Substitutions at the interface between a nanobody and a DUF1918 domain-containing protein

The nanobody covered a compact patch on its target, a DUF1918 domain-containing protein from Actinomycetes. The patch combined the edge of a strand with the proline-rich loop that followed it. Its centre was greasy and aromatic, while its rim carried both acidic and basic side chains. Nothing was measured in a laboratory: the structures were modelled, and each effect was called from a structure prediction model's own scoring of the interface.

Target sequence: MKAQPGDWLVVHSHIEGRHDRRAEILATGPDGEPPFTVRWTDDEHEGLFFPGPDSQILTPAEQAAHARAEAELIDRVQATIGRTTTDR
Starting nanobody sequence: QVQLVESGGGLVQAGGSLRLSCAASGRTFSINAMGWFRQAPGKERESVAAIIIGYNYLHYADSVKGRFTISRDNSKNTVYLQMNSLKPEDTAVYYCAAVTGSASTEPRDWDYWGQGTQVTVSS

Computed backbone of the complex, before any changes:
């Protein structure tokens, strides 16, 4: 599994239904190989990472597209909440 | 399901040596990494050494490089930590850990843990 600095990592949990974790890839081994140096979005901690079958690499463009889709979903949820508030 | 049992901890003088063992049982064929973490009083659990099986990669914390050696007995699903030139700063509870997915230096990425073994290094 290869990556470049600036790519993103998603780690899926299958054991207890935990939420996916995301990290920015800051550095790679030679030729884009693991280990990766990553910064986790939830606590901004940096560390080494060795990808397994539970992980996926995203390009910056793919990560940006995912962020836009999440923002659009949040806007729809907030609009629904606004319609259920009876002060109108 | 994976179970881990540590042994080999104890009290030792500075400059001395200890060898820790961790025996894995259960679904050991699915293990992608095994390693050692440690936790000193008032501190967070930290990575010490790991074997990343699929990548044939050995990881060591900077504080233990050149003094500690991790090894694996393939026939027994057992991992060892040879600790030489021990310092009082090495005093901690040492935990064996294993993971079936991705591996990292973060304790939260490791799925299976032993109960821990105390290592105390006196000056």
């Amino acid at each position: 599994m290869k990556a470049q600095p600036g790519d993103w990592l998603v780690v899926h949990s299958h054991i207890e239904g935990r939420h996916d974790r995301r990290a920015e890839i800051l550095a790679t081994g030679p030729d884009g190989e693991p280990p990766f140096t990553v910064r986790w979005t939830d606590d901004e901690h940096e560390g080494l990472f060795f990808p397994g079958p539970d992980s996926q690499i995203l390009t910056p463009a793919e990560q940006a597209a995912h962020a836009r889709a999440e923002a659009e979903l949040i806007d729809r949820v907030q609009a629904t909440i606004g319609r259920t508030t009876t002060d109108r | 399901q994976v179970q881990l049992v540590e042994s080999g901890g104890g009290l030792v003088q500075a400059g001395g040596s200890l060898r820790l063992s961790c025996a894995a049982s259960g679904r050991t064929f699915s293990i992608n990494a095994m390693g050692w973490f440690r936790q000193a009083p008032g501190k967070e659990r930290e990575s010490v050494a790991a074997i990343i099986i699929g990548y044939n990669y050995l990881h060591y914390a900077d504080s233990v490089k050149g003094r500690f050696t991790i090894s694996r007995d393939n026939s027994k699903n057992t991992v060892y930590l040879q600790m030489n030139s021990l310092k009082p700063e090495d005093t901690a509870v040492y935990y064996c850990a294993a993971v079936t997915g991705s591996a990292s230096t973060e304790p939260r990425d490791w799925d299976y843990w032993g109960q821990g073994t105390q290592v105390t290094v006196s000056s």

Residues are numbered sequentially along each chain, not by an antibody scheme. On the target, Leu48, Phe49 and Phe50 formed the nonpolar centre, flanked by Pro34, Pro35 and Pro51. Arg21, Asp43, His45 and Asp54 supplied charge and polarity around it. From the nanobody's second binding loop (CDR2), Ile52, Tyr55 and Tyr57 packed against target Phe50. Tyr55 also packed on Pro34 and hydrogen-bonded to the backbone of Pro51, and Tyr57 also met Pro35. From the third loop (CDR3), Ser102 packed on Phe49 and Pro51 and hydrogen-bonded to Gly52 and Asp54. The backbones of Ala103 and Thr105 paired with those of Phe50 and Leu48. Glu106 reached His45, Arg108 formed salt bridges with Asp42 and Asp43, and Asp109 formed one with Arg21.

The first trial was Gly101→Leu, in CDR3. The predicted outcome for engagement of the target was a large loss, so the starting design remained the template. Gly101 had only grazed target Gly52 and Asp54. The leucine variant was not placed reliably, so its contacts could not be read; one inference is that the site had little room for a bulky side chain.

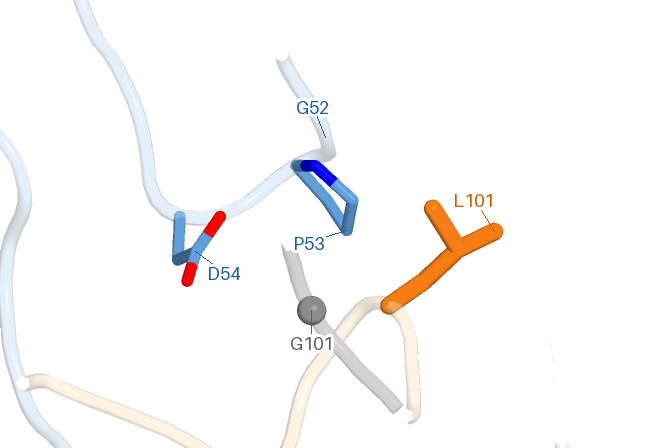
Gly101→Leu, with the variant laid onto the earlier design's pose, near target Gly52, Pro53 and Asp54 (old side chain gray, new one orange, target residues blue). These views use one predicted model apiece and draw its polar contacts as dashes; a bond that most other predictions lack is treated as absent in the text.

The second trial was Gly54→Arg, in CDR2. Introduced into the template, it was predicted to produce no real net change in binding, and it was not kept. Gly54 had made no steady contact with the target. Arg54 hydrogen-bonded to the backbone of Pro51 and lay against Gly52, but these additions at the loop's edge brought no clear predicted benefit.

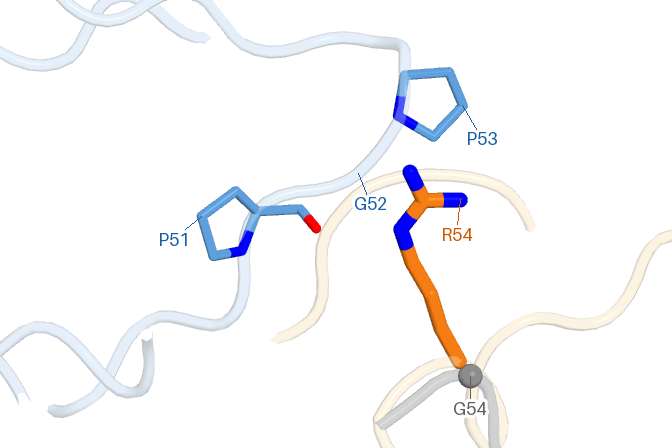
Gly54→Arg beside target Pro51, Gly52 and Pro53.

The third trial was Ile52→Met, also in CDR2. The variant's predicted binding roughly paralleled that of the template, which stayed as it was. Both side chains packed on target Phe50, and a likely reason for the small effect is that one nonpolar side chain replaced another. Around it, His59 and Ala103 gained packing on Phe50, while Tyr55 lost its packing there and Arg108 no longer packed on Arg21.

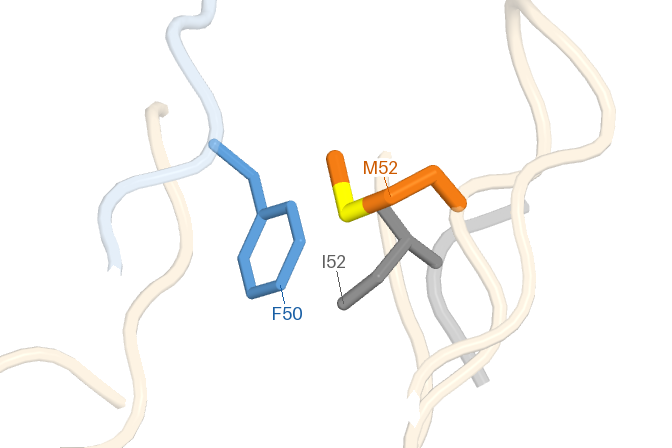
Ile52→Met against target Phe50.

The fourth trial was Tyr57→Ala. Upon this substitution, the complex was predicted to form about as readily as before, and the template was unchanged. Tyr57 had packed on target Pro35 and Phe50, and Ala57 reached neither steadily. In the model, the nanobody's His59 and Ala103 packed on Phe50 instead, which may have offset the lost aromatic ring.

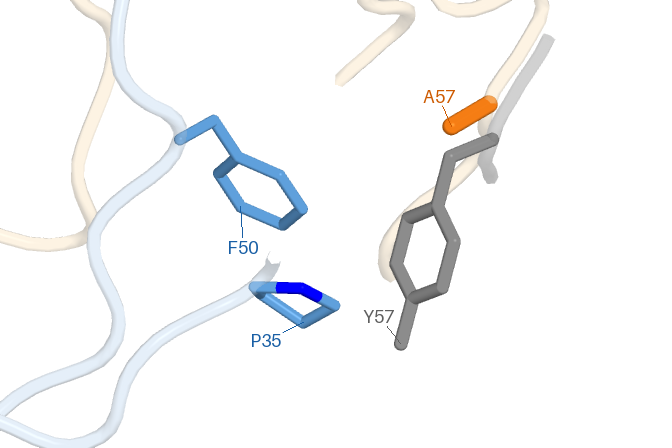
Tyr57→Ala near target Pro35 and Phe50.

The fifth trial was Glu106→Ala, in CDR3. According to the structural model, it left binding to the target about unaffected, and Glu106 was retained in the template. The glutamate had packed on target His45 and hydrogen-bonded to it; alanine did neither. Ala103 gained packing on Phe50, so the polar contact at His45 may have contributed little overall.

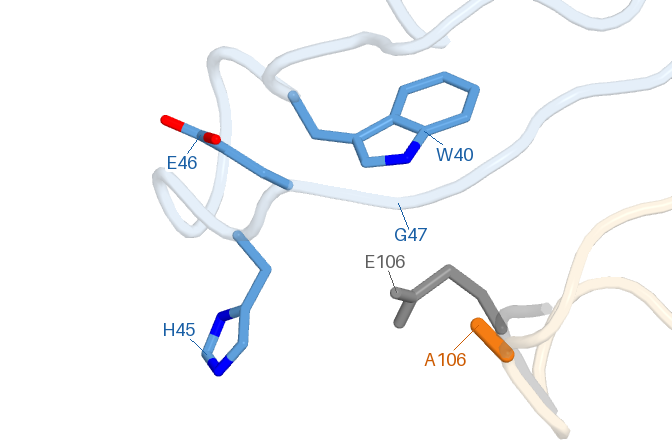
Glu106→Ala near target Trp40, His45, Glu46 and Gly47.

The sixth trial was Ala103→Trp. The predicted affinity of this variant, set against the template, came out behind, and alanine was kept. Trp103 preserved the backbone hydrogen bond with target Phe50 and added packing on Leu48, Phe49 and Phe50. Tyr55, however, lost its packing on Pro34 and its hydrogen bond to Pro51. The large indole probably disturbed neighbouring contacts that the small alanine had allowed.

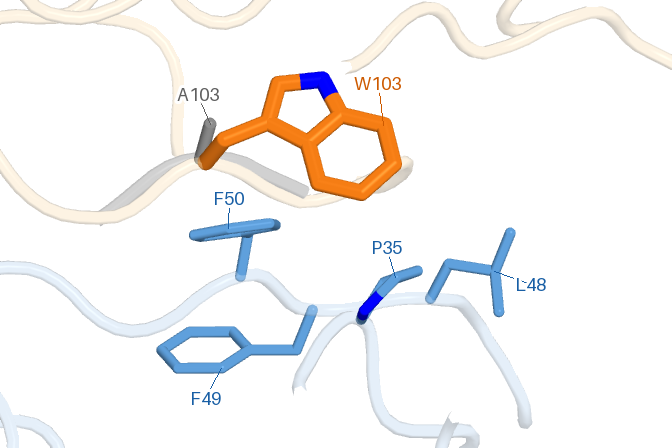
Ala103→Trp among target Pro35, Leu48, Phe49 and Phe50.

The seventh trial was Asp111→Ser, near the end of CDR3. Its predicted outcome for engagement of the target was essentially no change, and the template stood. Asp111 had touched target Ile15 only lightly, and Ser111 made no steady contact. With so little interaction at stake, a small effect was unsurprising.

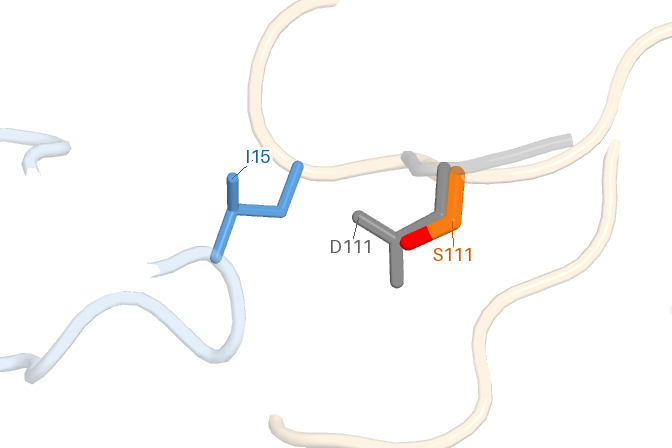
Asp111→Ser near target Ile15.

The eighth trial was Asp111→Leu, at the same position. Introduced into the template, it was predicted to produce little or no net change in binding, and Asp111 remained. Unlike serine, Leu111 packed on target Ile15, a sensible pairing of nonpolar side chains. That single contact, at the margin of the interface, was apparently not enough to shift the prediction.

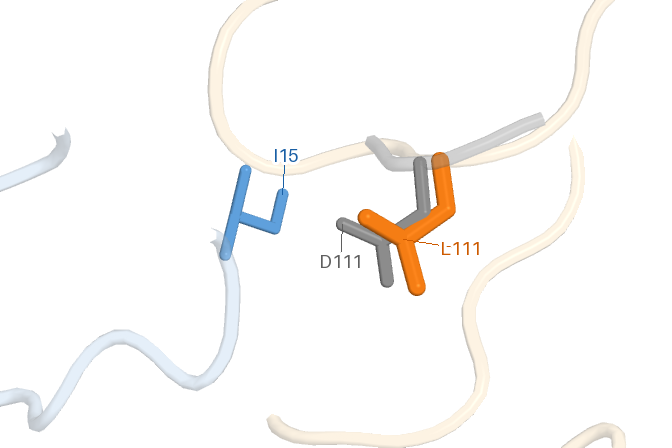
Asp111→Leu near target Ile15.

The ninth trial was Thr105→Leu, in the middle of CDR3. The variant's predicted binding outperformed that of the template, and Leu105 was carried forward. Thr105 had hydrogen-bonded to Leu48 of the target through both its backbone and its side chain. Leu105 packed on Leu48 instead, and the gain plausibly reflects a nonpolar side chain meeting a nonpolar residue. Ala103 also gained packing on Phe50, while Ser104 lost its packing on Phe49.

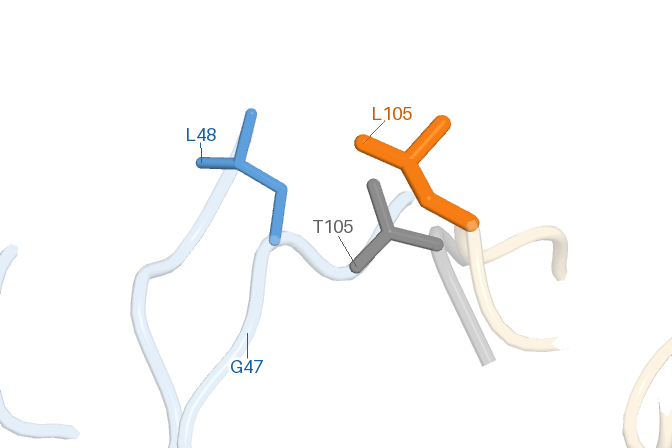
Thr105→Leu beside target Gly47 and Leu48.

The tenth trial was Ile52→Leu, made in the template that now carried Leu105. Upon this substitution, the complex was predicted to form less readily, and Ile52 was kept. Both the old and the new side chain packed on target Phe50, so the listed contacts do not explain the loss. Leucine and isoleucine differ in shape but not in size or polarity, and shape may have mattered here.

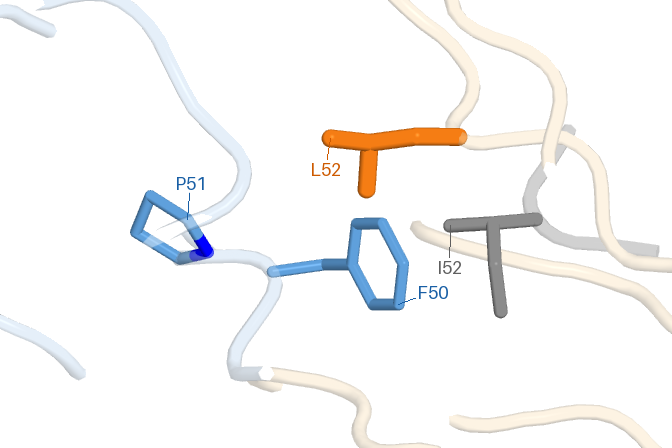
Ile52→Leu against target Phe50 and Pro51.

The eleventh trial was Leu105→Asp. According to the structural model, it decreased binding to the target, and Leu105 stayed in the template. Asp105 gave up the packing on target Leu48, although it hydrogen-bonded to His45, packed on Gly47 and paired with Leu48 through the backbone. Glu106 gained a salt bridge with Arg21 but also came close to the like-charged Asp43. The new polar contacts probably did not repay the placing of a charge beside nonpolar Leu48.

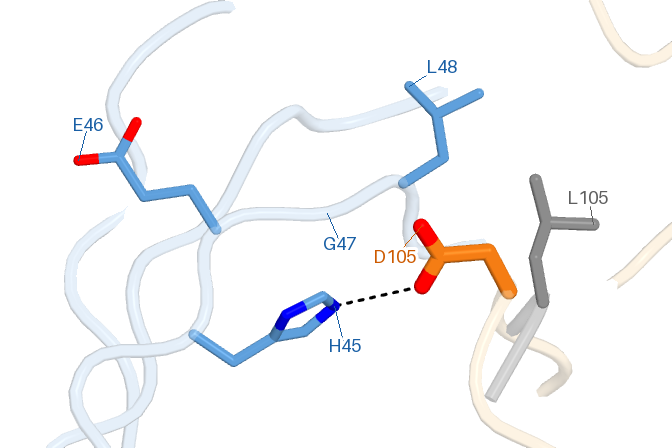
Leu105→Asp near target His45, Glu46, Gly47 and Leu48.

The twelfth trial was Ser102→Gly. The predicted affinity of the variant, set against the template, came out about even, and serine was retained. Ser102 had packed on target Phe49 and Pro51, and its side chain had hydrogen-bonded to the backbone of Gly52 and to Asp54. Gly102 kept only the hydrogen bond from its own backbone to Asp54. Ala103 and Leu105 also lost packing, on Phe50 and Leu48 respectively. The listed contacts alone would have suggested a larger effect.

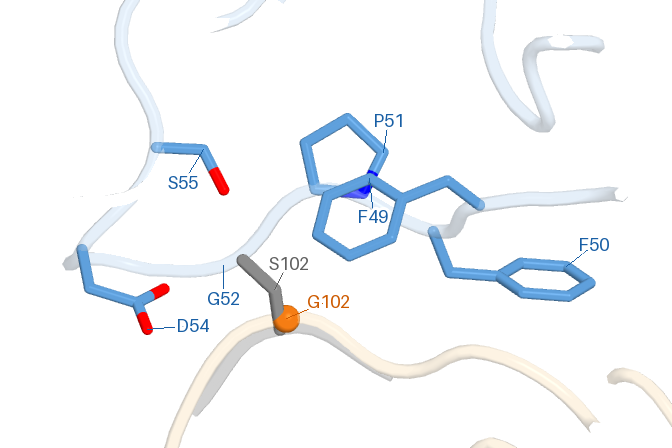
Ser102→Gly near target Phe49, Phe50, Pro51, Gly52, Asp54 and Ser55.

The thirteenth trial was Tyr55→Glu, in CDR2. The predicted outcome for engagement of the target was a loss, and Tyr55 remained in the template. The tyrosine had packed on target Pro34 and Phe50 and hydrogen-bonded to the backbone of Pro51. Glu55 made none of these contacts and sat near Glu33, a residue of the same charge. Losing the aromatic ring and gaining a repulsive neighbour probably both counted against it.

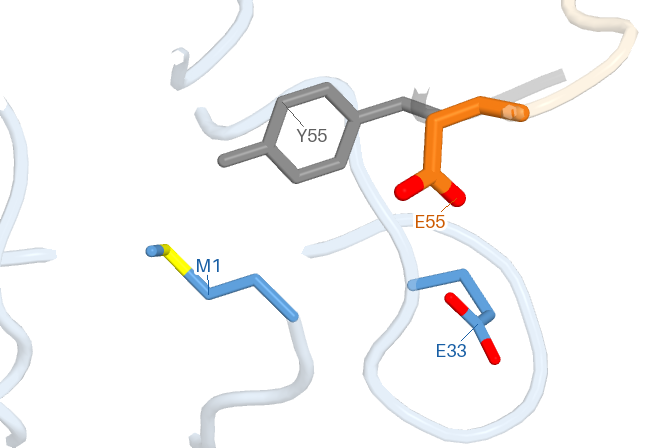
Tyr55→Glu, with the old binder laid onto the new pose, near target Met1 and Glu33.

The fourteenth trial was Ser104→Thr, in CDR3. Introduced into the template, it was predicted to produce a gain in binding, and Thr104 joined Leu105 in the new template. Ser104 had brushed only target Leu48, whereas Thr104 lightly touched Trp40, Leu48 and Phe49. Threonine's additional methyl group may have suited this nonpolar surface. The contacts were faint, however, and Leu105 lost its packing on Leu48, so the explanation is tentative.

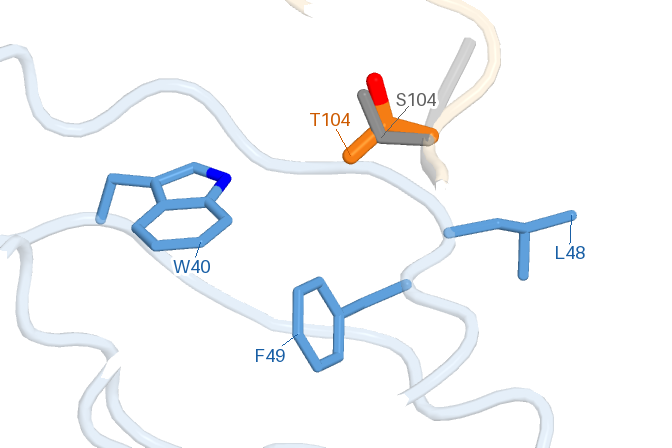
Ser104→Thr near target Trp40, Leu48 and Phe49.

The fifteenth trial was Ser102→Lys. The variant's predicted binding fell far below that of the template, which kept its serine. Lys102 still packed on target Phe49 and Pro51 and added Val11, but every hydrogen bond to Gly52 and Asp54 disappeared, including the one from the backbone that glycine had preserved. A long, charged side chain was probably too large for a site that accepted serine and glycine.

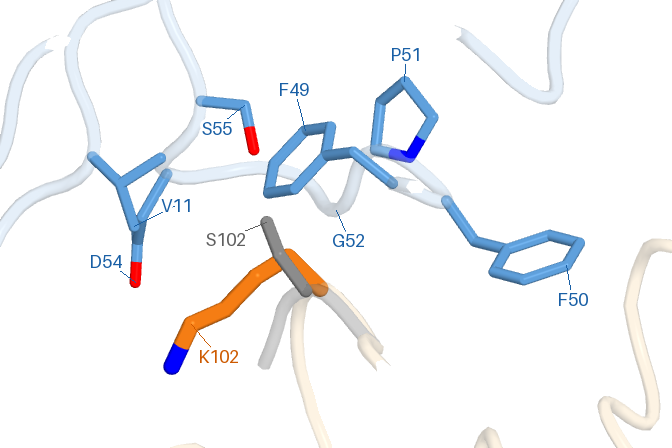
Ser102→Lys near target Val11, Phe49, Phe50, Pro51, Gly52, Asp54 and Ser55.

The sixteenth trial was Tyr57→Phe. Upon this substitution, the complex was predicted to form about as readily, and Tyr57 was left in place. Both aromatic rings packed on target Phe50. The tyrosine's hydroxyl had made no listed hydrogen bond to the target, which fits the small effect of removing it.

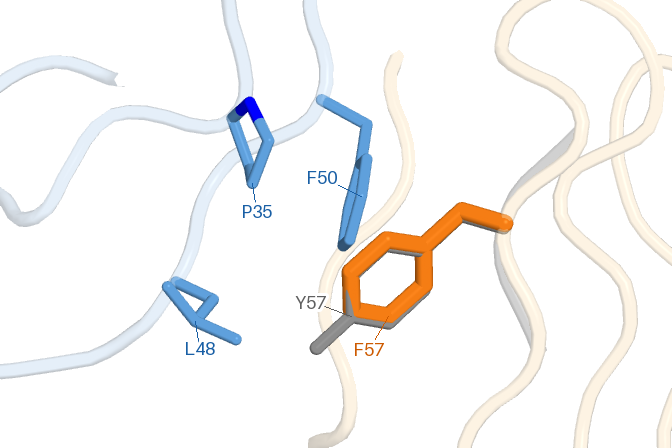
Tyr57→Phe near target Pro35, Leu48 and Phe50.

The best design overall was therefore the template from the fourteenth trial, which differed from the starting nanobody by Thr105→Leu and Ser104→Thr. Its predicted binding was far better than that of the start, though the modelled interface was only moderately confident.

Final nanobody sequence: QVQLVESGGGLVQAGGSLRLSCAASGRTFSINAMGWFRQAPGKERESVAAIIIGYNYLHYADSVKGRFTISRDNSKNTVYLQMNSLKPEDTAVYYCAAVTGSATLEPRDWDYWGQGTQVTVSS

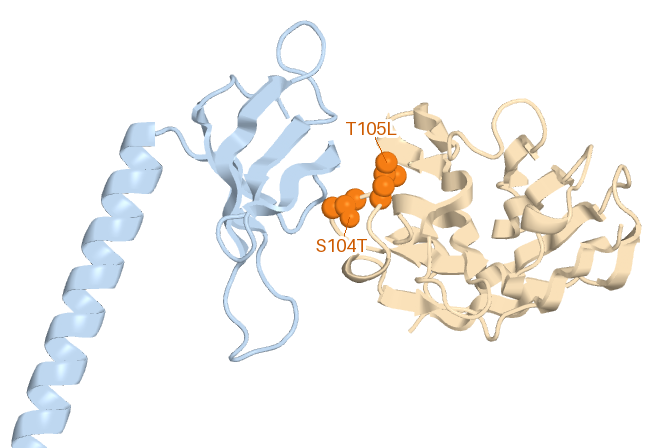
The whole final complex, with the target in pale blue, the binder in pale orange, and the side chains that differ from the start as orange spheres.

Taken together, the predictions favor a binder that meets the target's nonpolar centre with well-fitted, largely uncharged side chains. At position 55 they favor tyrosine, which can pack on Pro34 and Phe50 and hydrogen-bond to Pro51; glutamate was disfavored. At position 52 they favor isoleucine against Phe50. Methionine was tolerated in the starting design, but leucine was not in the later one, so nonpolar character alone was not sufficient. At position 105 they favor leucine over threonine or aspartate near Leu48, and at position 104 threonine over serine, although the contacts explain that preference only weakly.

Small residues are favored where CDR3 lies close to the target: glycine over leucine at 101, serine or glycine over lysine at 102, and alanine over tryptophan at 103. Added packing did not compensate for bulk at 102 or 103. Positions 54, 57, 106 and 111 were more forgiving in the substitutions tried, and new contacts at 54 or 111 brought no clear gain. Arg108 and Asp109 were modelled in salt bridges with target Asp43 and Arg21, but neither was varied, so their importance remains open. For this target, the predictions favor keeping Tyr55 and the close fit of CDR3, matching nonpolar side chains to Leu48 and Phe50, and avoiding bulk or misplaced charge at the centre.